A glutamate on a helix is the most distinctive residue of this site: both chains of the antibody reach it, through a glutamine, a lysine and a tyrosine. It belongs to a copper amine oxidase-like N-terminal domain-containing protein from Caldanaerobacter subterraneus, and the binder is an antibody Fv. The structures here are computed models, and whether each edit helps or hurts binding is likewise a computed forecast that no experiment has checked.

The target sequence: MLDISEEYGKAYVEDGKIFVPLWAIIEKLNGEIYWNDLKKRINIRYNNTEIELQLGKNLYTKNEEIFSMEVFPRAENNRTYVPLEFLIEGLGVKVNYTIGEGKTVLSIEEDSAEQL

The starting design, heavy and light variable domains: VH: DVQLQESGPSLVKPSQTLSLTCSVTGDSISLYRWSWIRKFPGNRLEYMGYVNPRGSTYYNPSLKSRISITRDTSKNQYYLDLNSVTTEDTATYYCANGQLKYWGQGTLVTVSA VL: DIVLTQSPATLSVTPGNSVSLSCRASQSIYSILHWYQQKSHESPRLLIKYAFFRMSGIPSRFSGSGSGTDFTLSINSVETEDFGMYFCQQSNTLPLTFGGGTKLEIK

In silico complex, binder last:
Amino acid sequence: MLDISEEYGKAYVEDGKIFVPLWAIIEKLNGEIYWNDLKKRINIRYNNTEIELQLGKNLYTKNEEIFSMEVFPRAENNRTYVPLEFLIEGLGVKVNYTIGEGKTVLSIEEDSAEQL
Amino acid sequence: DVQLQESGPSLVKPSQTLSLTCSVTGDSISLYRWSWIRKFPGNRLEYMGYVNPRGSTYYNPSLKSRISITRDTSKNQYYLDLNSVTTEDTATYYCANGQLKYWGQGTLVTVSA
Amino acid sequence: DIVLTQSPATLSVTPGNSVSLSCRASQSIYSILHWYQQKSHESPRLLIKYAFFRMSGIPSRFSGSGSGTDFTLSINSVETEDFGMYFCQQSNTLPLTFGGGTKLEIK
């Protein structure tokens, strides 16, 4: 169960889409994440999954297979944000969420299995 | 934009092999996963399987190893073969990408003696 | 296999009114549930992925909610182009499975 603290950036909603702080979440999941300055790409390794993605691009690779997102990763307040669909589809995390009273609460299960 | 189009026979006899082609335009098929889905009379949808960039496949166990999905990246096409068909295989067959966002228009295949 | 049960089978509505369509999973699928629209003689159109994530180009009157086993597609102020079949689909567990559909028709 992961909650995102204000210090590492908050999840936010824009046009019906949830964005989450990438670095903070990957580190909380004990994944590896780094910026590849030569390629201008973000690289992630989590469990048996290797990902390359770019700010402003809706395509990413997951284990040599290309996937698409409906919205782009972006930078806000010097933090990288990704759409929640990336965590679910790209990293295989299991998410439960509750929306109420003007805020969104996300629960991410530890030990999420990848599949699909 | 990616576009998918099914082609193949509309009538197949029982015990024969149903063979369909999905032609893809707008992007190369080589780095994506590609799927087949069918819709039976009565609006029941069944996911049949996929082929991935390495040529590895997943098949729905309901098809009991009757199914084969292959691809030809030089033609930008991928294929469905379904062996030993019966009248219960009568359906509209769709090709779709791996994320099931882009679908072909579908092709009705009737299995009849 | 995970069974998705949609209700009601048919829903009659006057344009301008709002409706909710139900999808129930036979076991938890977390939020890994998607919604499609299919009109006569057309292929399915993906509306919502991962329970709530509206696809680009889908009108804001469509929204999704739920997690675990109970999911809802809501259409606020139904328009005439919204009539047709609606299917839910899960991708938590292979094989991928679809619900039996809800027909939305004019009252």
């Amino acid at each position: 169960m992961l909650d995102i603290s204000e210090e590492y950036g908050k999840a936010y909603v824009e046009d019906g889409k949830i964005f989450v702080p990438l670095w903070a979440i990957i580190e909380k999941l004990n994944g590896e994440i780094y910026w590849n300055d030569l390629k201008k790409r973000i690289n992630i390794r989590y469990n048996n999954t290797e990902i390359e993605l770019q700010l402003g691009k809706n395509l990413y690779t997951k284990n040599e297979e290309i996937f698409s997102m409906e919205v782009f990763p972006r930078a806000e307040n010097n933090r990288t944000y990704v759409p929640l669909e990336f965590l679910i589809e790209g990293l295989g995390v299991k998410v439960n969420y509750t929306i109420g009273e003007g805020k969104t609460v996300l629960s991410i299960e530890e030990d999420s299995a990848e599949q699909l | 934009d990616v576009q998918l189009q099914e082609s193949g026979p509309s009538l197949v006899k029982p015990s024969q092999t149903l063979s369909l082609t999905c032609s893809v335009t707008g992007d190369s098929i080589s780095l994506y996963r590609w799927s087949w889905i069918r819709k039976f009379p009565g609006n029941r949808l069944e996911y049949m399987g996929y082929v991935n960039p390495r040529g590895s496949t997943y098949y729905n166990p309901s098809l009991k190893s009757r199914i084969s999905i292959t691809r030809d990246t030089s033609k930008n096409q991928y294929y469905l073969d379904l062996n030993s068909v019966t009248t219960e295989d009568t359906a509209t067959y769709y090709c779709a990408n791996g994320q099931l966002k882009y679908w072909g228009q579908g092709t009705l295949v009737t299995v009849s003696a | 296999d995970i069974v998705l049960t949609q209700s009601p089978a048919t829903l009659s509505v006057t344009p301008g009114n709002s409706v909710s369509l139900s999808c129930r999973a036979s076991q938890s699928i977390y939020s890994i549930l998607h919604w499609y629209q299919q009109k006569s003689h057309e292929s399915p159109r993906l509306l919502i992925k991962y329970a709530f994530f509206r696809m680009s180009g889908i009108p804001s009157r469509f929204s999704g909610s739920g997690s675990g086993t109970d999911f809802t597609l809501s259409i606020n102020s139904v328009e005439t182009e919204d009539f047709g079949m609606y299917f839910c689909q899960q991708s938590n567990t292979l094989p991928l499975t679809f619900g039996g559909g809800t027909k939305l028709e004019i009252k």

Numbering runs sequentially along each chain, not by an antibody scheme. The shared glutamate is target E89. Around it lie more acids (E64, E65, E70, E85), a greasy patch (I66, F67, I88, L84, Y97) and one prominent lysine, K94. Each design below is compared with the best design so far, which at first is the starting design.

What happens with heavy-chain P53T and light-chain Y50P?

Prediction: the pair is expected to hurt binding badly, so the starting design stays. Heavy-chain P53, in CDR-H2, rests against target E65; light-chain Y50, in CDR-L2, lies over E85, I88 and E89. Neither replacement has a reliable modelled position, so its new contacts cannot be read. One inference is that proline is too small to replace the broad tyrosine ring.

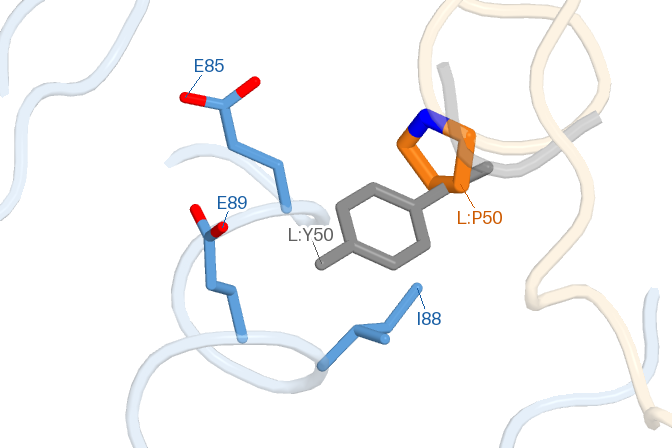
Light-chain Y50P laid onto the earlier design's pose, with target E85, I88 and E89; the old side chain is gray, the new one orange and the target's residues blue. Each close-up shows one of several predicted models, with close polar atoms joined by dashes; the discussion ignores those that don't recur across predictions.

What do heavy-chain R54F and light-chain N92Q do?

Prediction: this design falls far behind. In CDR-H2, R54 forms a salt bridge with target E64; F54 still touches E64 but carries no charge to pair with it. In CDR-L3, N92 hydrogen-bonds to K94, while the longer Q92 only grazes K94 and L116. The lost polar pairings probably contribute, though the two edits cannot be separated.

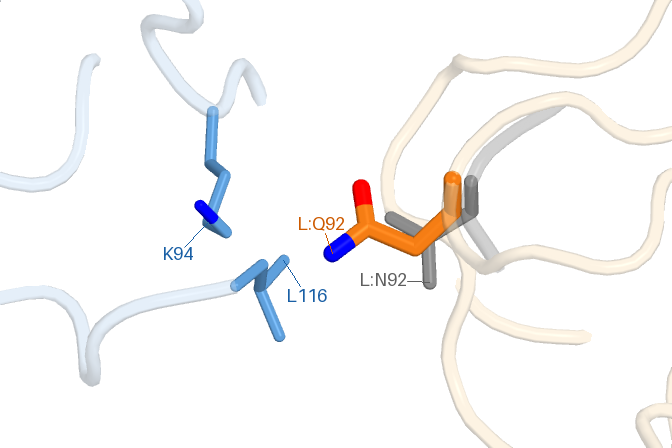
Light-chain N92Q beside target K94 and L116.

Can the light chain take M55R/S91P?

Prediction: the double edit is predicted to be highly damaging. M55, in CDR-L2, sits against target E70, and S91, in CDR-L3, makes only slight contact with L116. Neither new residue is placed reliably. Arginine's charge should suit E70, so charge does not explain the loss; proline's restriction of the loop backbone is a possible cause, by inference.

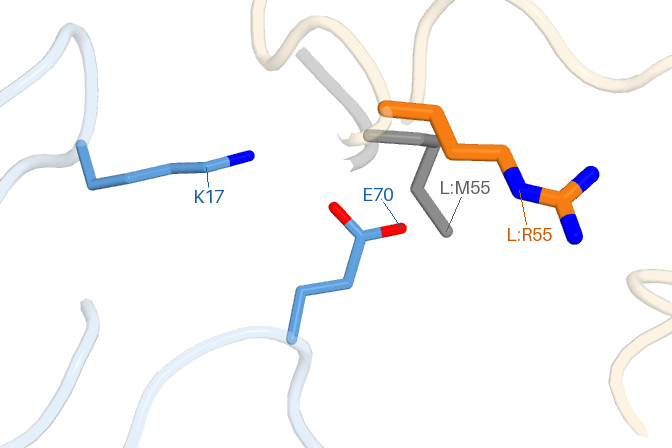
Light-chain M55R near target K17 and E70.

How does heavy-chain Q99R/K101L fare alongside light-chain F52L?

Prediction: a large loss. In CDR-H3, Q99 touches target F67 and hydrogen-bonds to S68 and E89; R99 gains a salt bridge with E89 but gives up the S68 bonds. K101 loses its salt bridge with E70 on becoming leucine. In CDR-L2, F52 touches I18, L84 and Y97, whereas L52 keeps only Y97. The smaller, uncharged replacements plausibly outweigh the new charge pair.

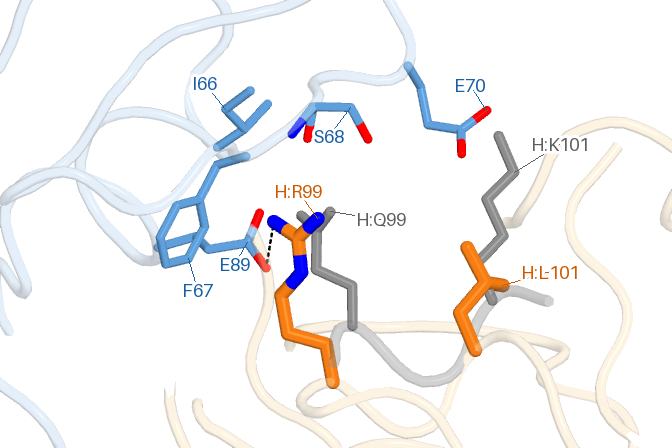
Heavy-chain Q99R and K101L with target I66, F67, S68, E70 and E89.

What follows from heavy-chain P53Y/K101W plus light-chain S91L?

Prediction: the trio is expected to hurt, though less severely than the designs above. Y53 actually gains ground, touching target E64 and E65 and hydrogen-bonding to the backbone of N63. W101 covers S68, M69 and E70 but cannot form the salt bridge that K101 makes with E70. L91 touches L116 as lightly as serine does. Losing the lysine's charge is one likely reason.

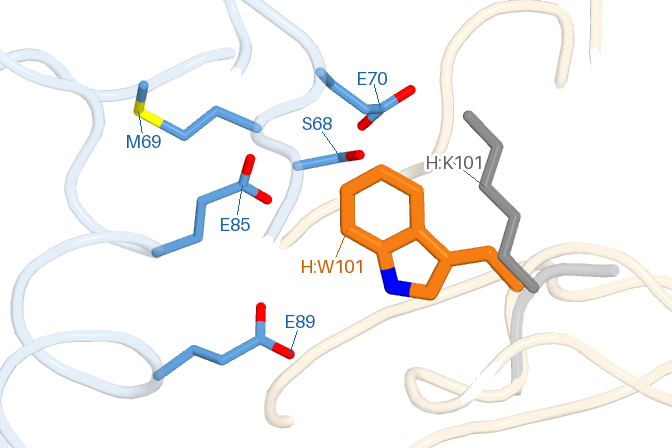
Heavy-chain K101W with target S68, M69, E70, E85 and E89.

And heavy-chain Q99K with light-chain R54S?

Prediction: binding is predicted to weaken greatly. Q99 is the CDR-H3 residue bonded to target S68 and E89; light-chain R54, in CDR-L2, pairs with D15 and uses its backbone to bond to K17. Both replacements lack a dependable pose. Serine cannot repeat the charge pairing with D15, which may matter, but the contacts do not settle which edit does the harm.

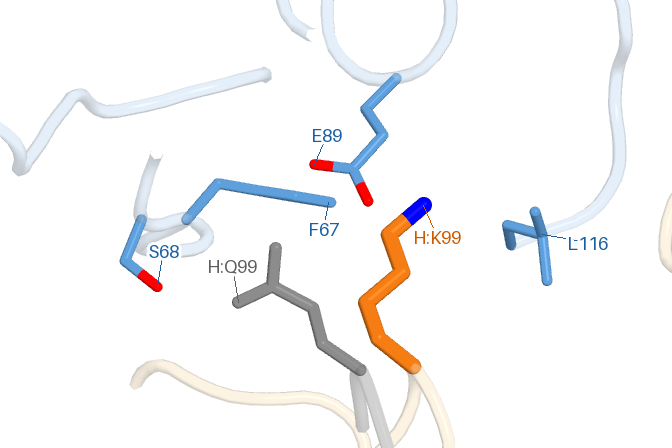
Heavy-chain Q99K with target F67, S68, E89 and L116.

Do two tryptophans, light-chain Y30W/I32W, suit CDR-L1?

Prediction: the design comes out behind. Y30 touches target K94 and E109 and hydrogen-bonds to E109; W30 adds contact with N96 but loses that bond. I32 touches I88, and W32 spreads further, to G92, A113 and Q115. Nearby, light-chain S31 and N92 lose hydrogen bonds to V95 and K94. Added bulk seems not to repay the lost polar contacts, an inference about the pair.

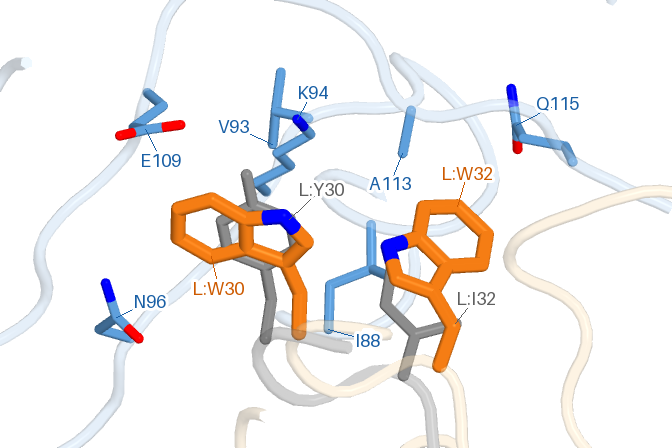
Light-chain I32W and Y30W with target I88, V93, K94, N96, E109, A113 and Q115.

What do heavy-chain L31Y and light-chain I32R bring?

Prediction: this design comes out ahead, and both edits are carried forward. In CDR-H1, Y31 keeps leucine's contacts with target I66, including the backbone-to-backbone hydrogen bond. In CDR-L1, R32 trades contact with I88 for side-chain hydrogen bonds to the backbone of G92 and V93. Y30 now hydrogen-bonds to K94. Arginine's polarity plausibly suits that exposed backbone, but the gain belongs to the pair.

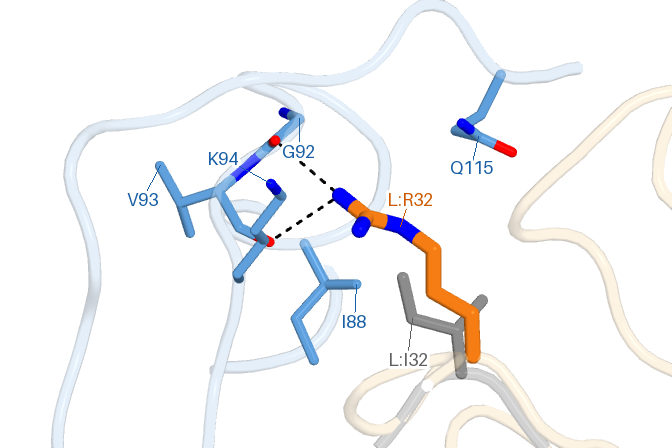
Light-chain I32R with target I88, G92, V93, K94 and Q115.

Can the light chain accept Y30L/F52W/F53K?

Prediction: the triple edit is predicted to be severely damaging, and the best design so far is kept. Y30 bonds to target K94, F52 covers I18, L84 and Y97, and F53 lies by K17, E70 and E85. No replacement has a trustworthy modelled position. Leucine cannot renew the tyrosine's hydrogen bond, a plausible part of the loss, but the share of each edit is unknown.

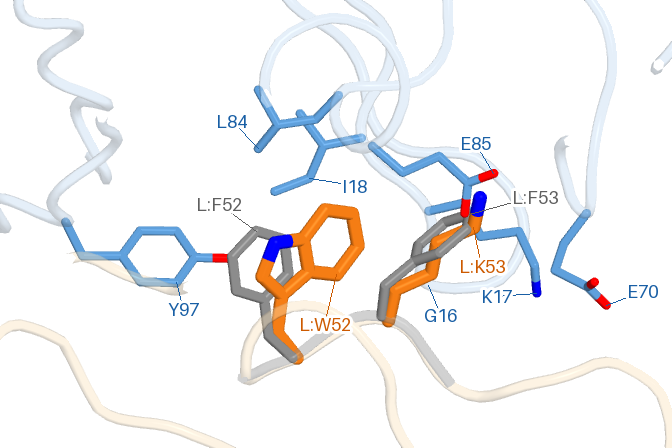
Light-chain F53K and F52W laid onto the earlier design's pose, with target G16, K17, I18, E70, L84, E85 and Y97.

Does heavy-chain G98E work with light-chain F52Y?

Prediction: a plain loss. G98, in CDR-H3, has no steady target contact; E98 reaches target F67 and hydrogen-bonds to S68. Its neighbor Q99 then loses contact with F67 and E89, and light-chain K49 loses its salt bridge with E85. Y52 keeps I18 and L84 but not Y97. Adding a negative charge to an acid-rich site is a likely handicap.

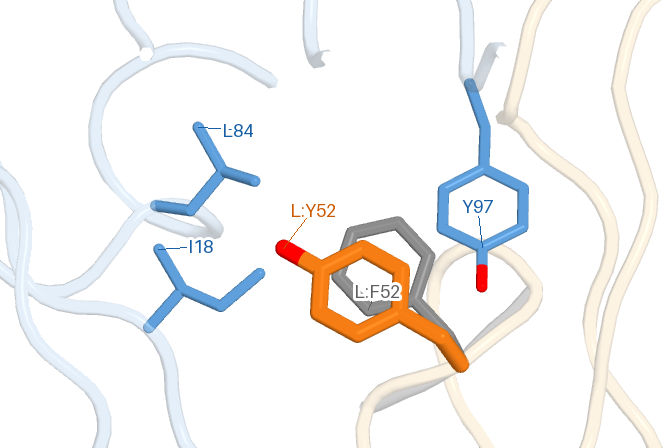
Light-chain F52Y with target I18, L84 and Y97.

What about heavy-chain Q99E with light-chain S31L?

Prediction: close to neutral, so neither edit is carried forward. E99 keeps its hydrogen bonds to target S68 but loses contact with F67 and sits near E89, a like charge. In CDR-L1, L31 gives up the bond to the backbone of V95 and rests on I88 and V95 instead. The repulsion at E89 may offset the added greasy contact, though the pair cannot confirm it.

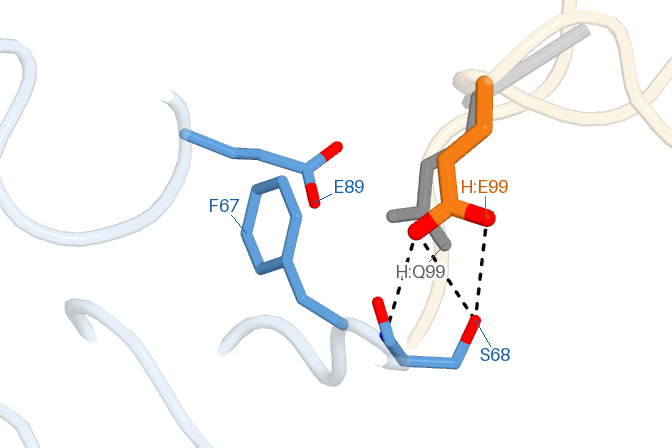
Heavy-chain Q99E with target F67, S68 and E89.

How do heavy-chain Y32S and light-chain Y50E perform?

Prediction: they are expected to hurt binding strongly. Y32, in CDR-H1, covers target I66; Y50 touches I88 and E89 and hydrogen-bonds to E89. The model places neither replacement with confidence. A glutamate at light-chain 50 would bring negative charge towards an already acidic helix, a reasonable inference for part of the loss; serine also lacks tyrosine's ring.

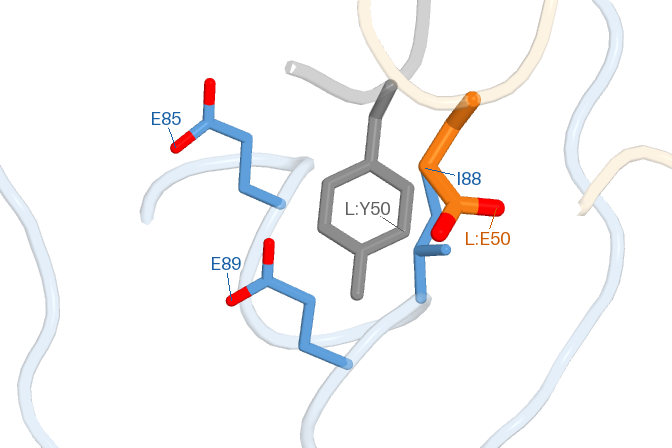
Light-chain Y50E with target E85, I88 and E89.

What if heavy-chain Y32N joins light-chain Y30H/R54N?

Prediction: another large loss. N32 hydrogen-bonds to the backbone of target I66 but no longer covers its side chain. H30 still touches K94 without tyrosine's hydrogen bond, and N54 bonds to K17 through its own backbone. Elsewhere, heavy-chain Q99 loses contact with E89, and light-chain S31 loses its bond to V95. Swapping an aromatic ring for a small polar group beside I66 probably costs something.

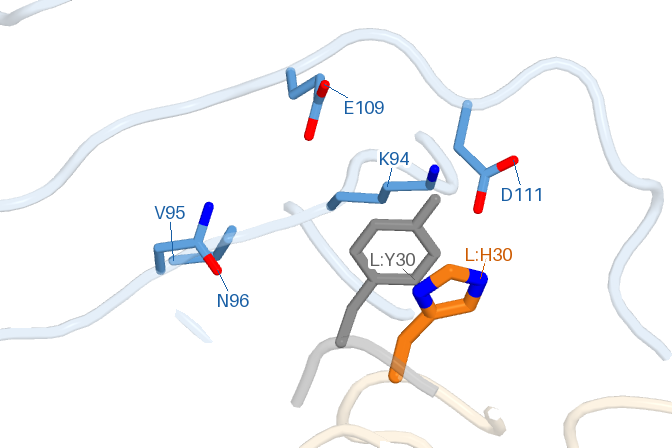
Light-chain Y30H with target K94, V95, N96, E109 and D111.

What do heavy-chain R54K/T57A and light-chain S31L do together?

Prediction: the combination is predicted to be advantageous, and all three edits are carried forward. K54 touches target E64 as faintly as R54 does in this model, and position 57 has no steady contact before or after. L31 exchanges a hydrogen bond to V95 for contact with I88 and V95. Leucine's greasy side chain suits those two residues, a plausible source of the gain, though the edits are not isolated.

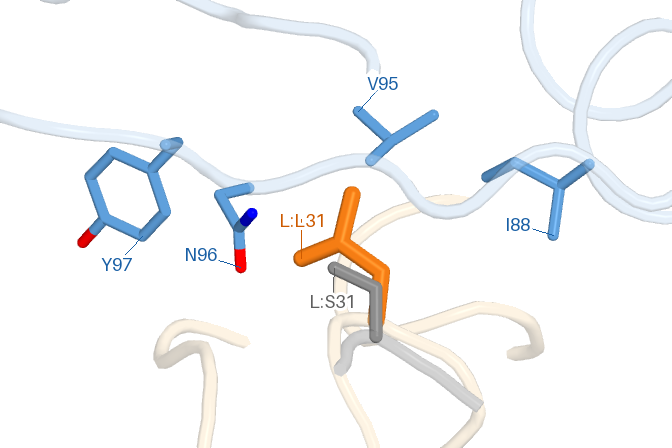
Light-chain S31L with target I88, V95, N96 and Y97.

Are heavy-chain Y32H and light-chain F53I interchangeable with what they replace?

Prediction: the pair is predicted to be tolerated, with no clear change, so the best design so far stands. H32 keeps contact with target I66 and adds a hydrogen bond to its backbone. I53 stays against E85 while exchanging L84 for K17. Histidine remains aromatic and isoleucine remains greasy, which may be why little changes.

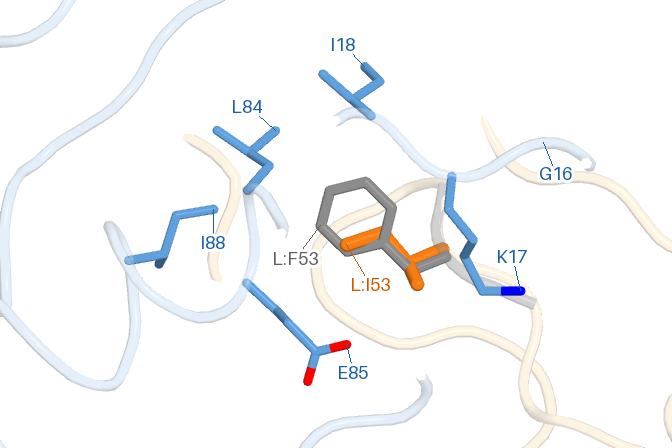
Light-chain F53I with target G16, K17, I18, L84, E85 and I88.

What does heavy-chain Y31L do with light-chain L31S/R32M?

Prediction: binding is predicted to weaken. Heavy-chain L31 holds target I66 just as Y31 does. S31 regains hydrogen bonds to V95 but loses leucine's contact with I88 and V95; M32 touches I88 and K94 but cannot bond to the backbone of G92 and V93. Methionine's lack of a polar end is a likely part of the cost.

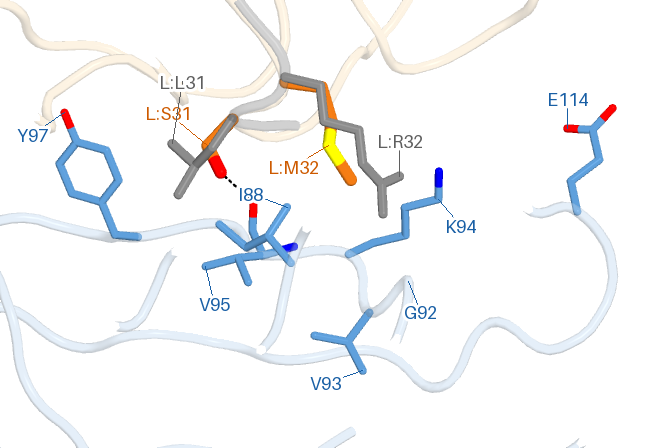
Light-chain R32M and L31S with target I88, G92, V93, K94, V95, Y97 and E114.

Does light-chain L31F/K49L fit?

Prediction: the double edit comes out behind. F31 reaches target V95, N96 and Y97 but leaves I88. K49, a framework residue, forms a salt bridge with E85; L49 merely brushes it. Heavy-chain K101 gains hydrogen bonds to S68, evidently without compensating. Removing a positive charge from beside an acid is a likely cause, though the phenylalanine may contribute.

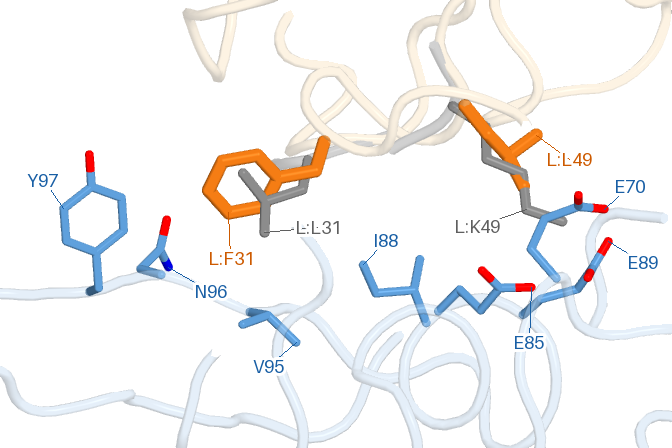
Light-chain L31F and K49L with target E70, E85, I88, E89, V95, N96 and Y97.

And heavy-chain Y32K with light-chain Y30R/L94A?

Prediction: a predicted loss, so the best design so far remains. K32 still touches target I66, but without an aromatic ring. R30 gains a salt bridge with D111 while staying beside K94, a like charge. A94 keeps contact with L116 through a smaller side chain. The repulsion at K94 may matter, but the three edits cannot be told apart.

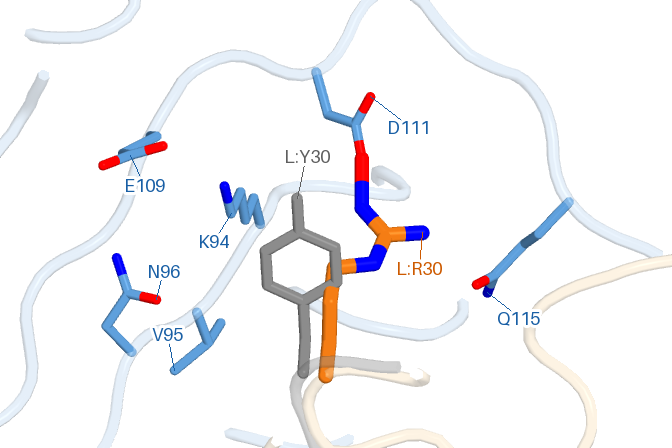
Light-chain Y30R with target K94, V95, N96, E109, D111 and Q115.

Which design stands at the end? The overall best combines heavy-chain L31Y/R54K/T57A with light-chain S31L/I32R, and it is predicted to bind better than the starting design.

The final design, heavy and light variable domains: VH: DVQLQESGPSLVKPSQTLSLTCSVTGDSISYYRWSWIRKFPGNRLEYMGYVNPKGSAYYNPSLKSRISITRDTSKNQYYLDLNSVTTEDTATYYCANGQLKYWGQGTLVTVSA VL: DIVLTQSPATLSVTPGNSVSLSCRASQSIYLRLHWYQQKSHESPRLLIKYAFFRMSGIPSRFSGSGSGTDFTLSINSVETEDFGMYFCQQSNTLPLTFGGGTKLEIK

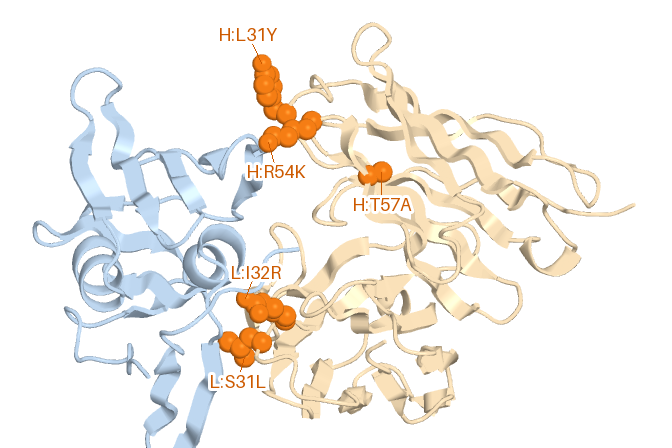
The whole final complex, with the target pale blue, the binder pale orange and the side chains that differ from the start shown as orange spheres.

So what does this target want from a binder? The predictions favor an aromatic residue at heavy-chain 32, over I66: histidine is tolerated there, while serine, asparagine and lysine appear only in losing designs. They favor positive charge facing the acids, with lysine at heavy-chain 101 for E70 and at light-chain 49 for E85. Heavy-chain Q99 serves S68 and E89 without a charge; arginine and lysine there accompany large losses, and glutamate is at best neutral.

On the light chain, the predictions favor tyrosine at 30 near K94 and at 50 beside I88 and E89, leucine at 31 against I88 and V95, and arginine at 32 for the backbone of G92 and V93. Phenylalanine at 52 outlasts leucine, tryptophan and tyrosine; position 53 seems to need a greasy side chain, since isoleucine is tolerated. What to avoid is extra negative charge near the acidic helix, loss of the lysines that face acids, and bulk that sacrifices polar contacts. Because nearly every lesson comes from edits made together, each is a lead to test singly.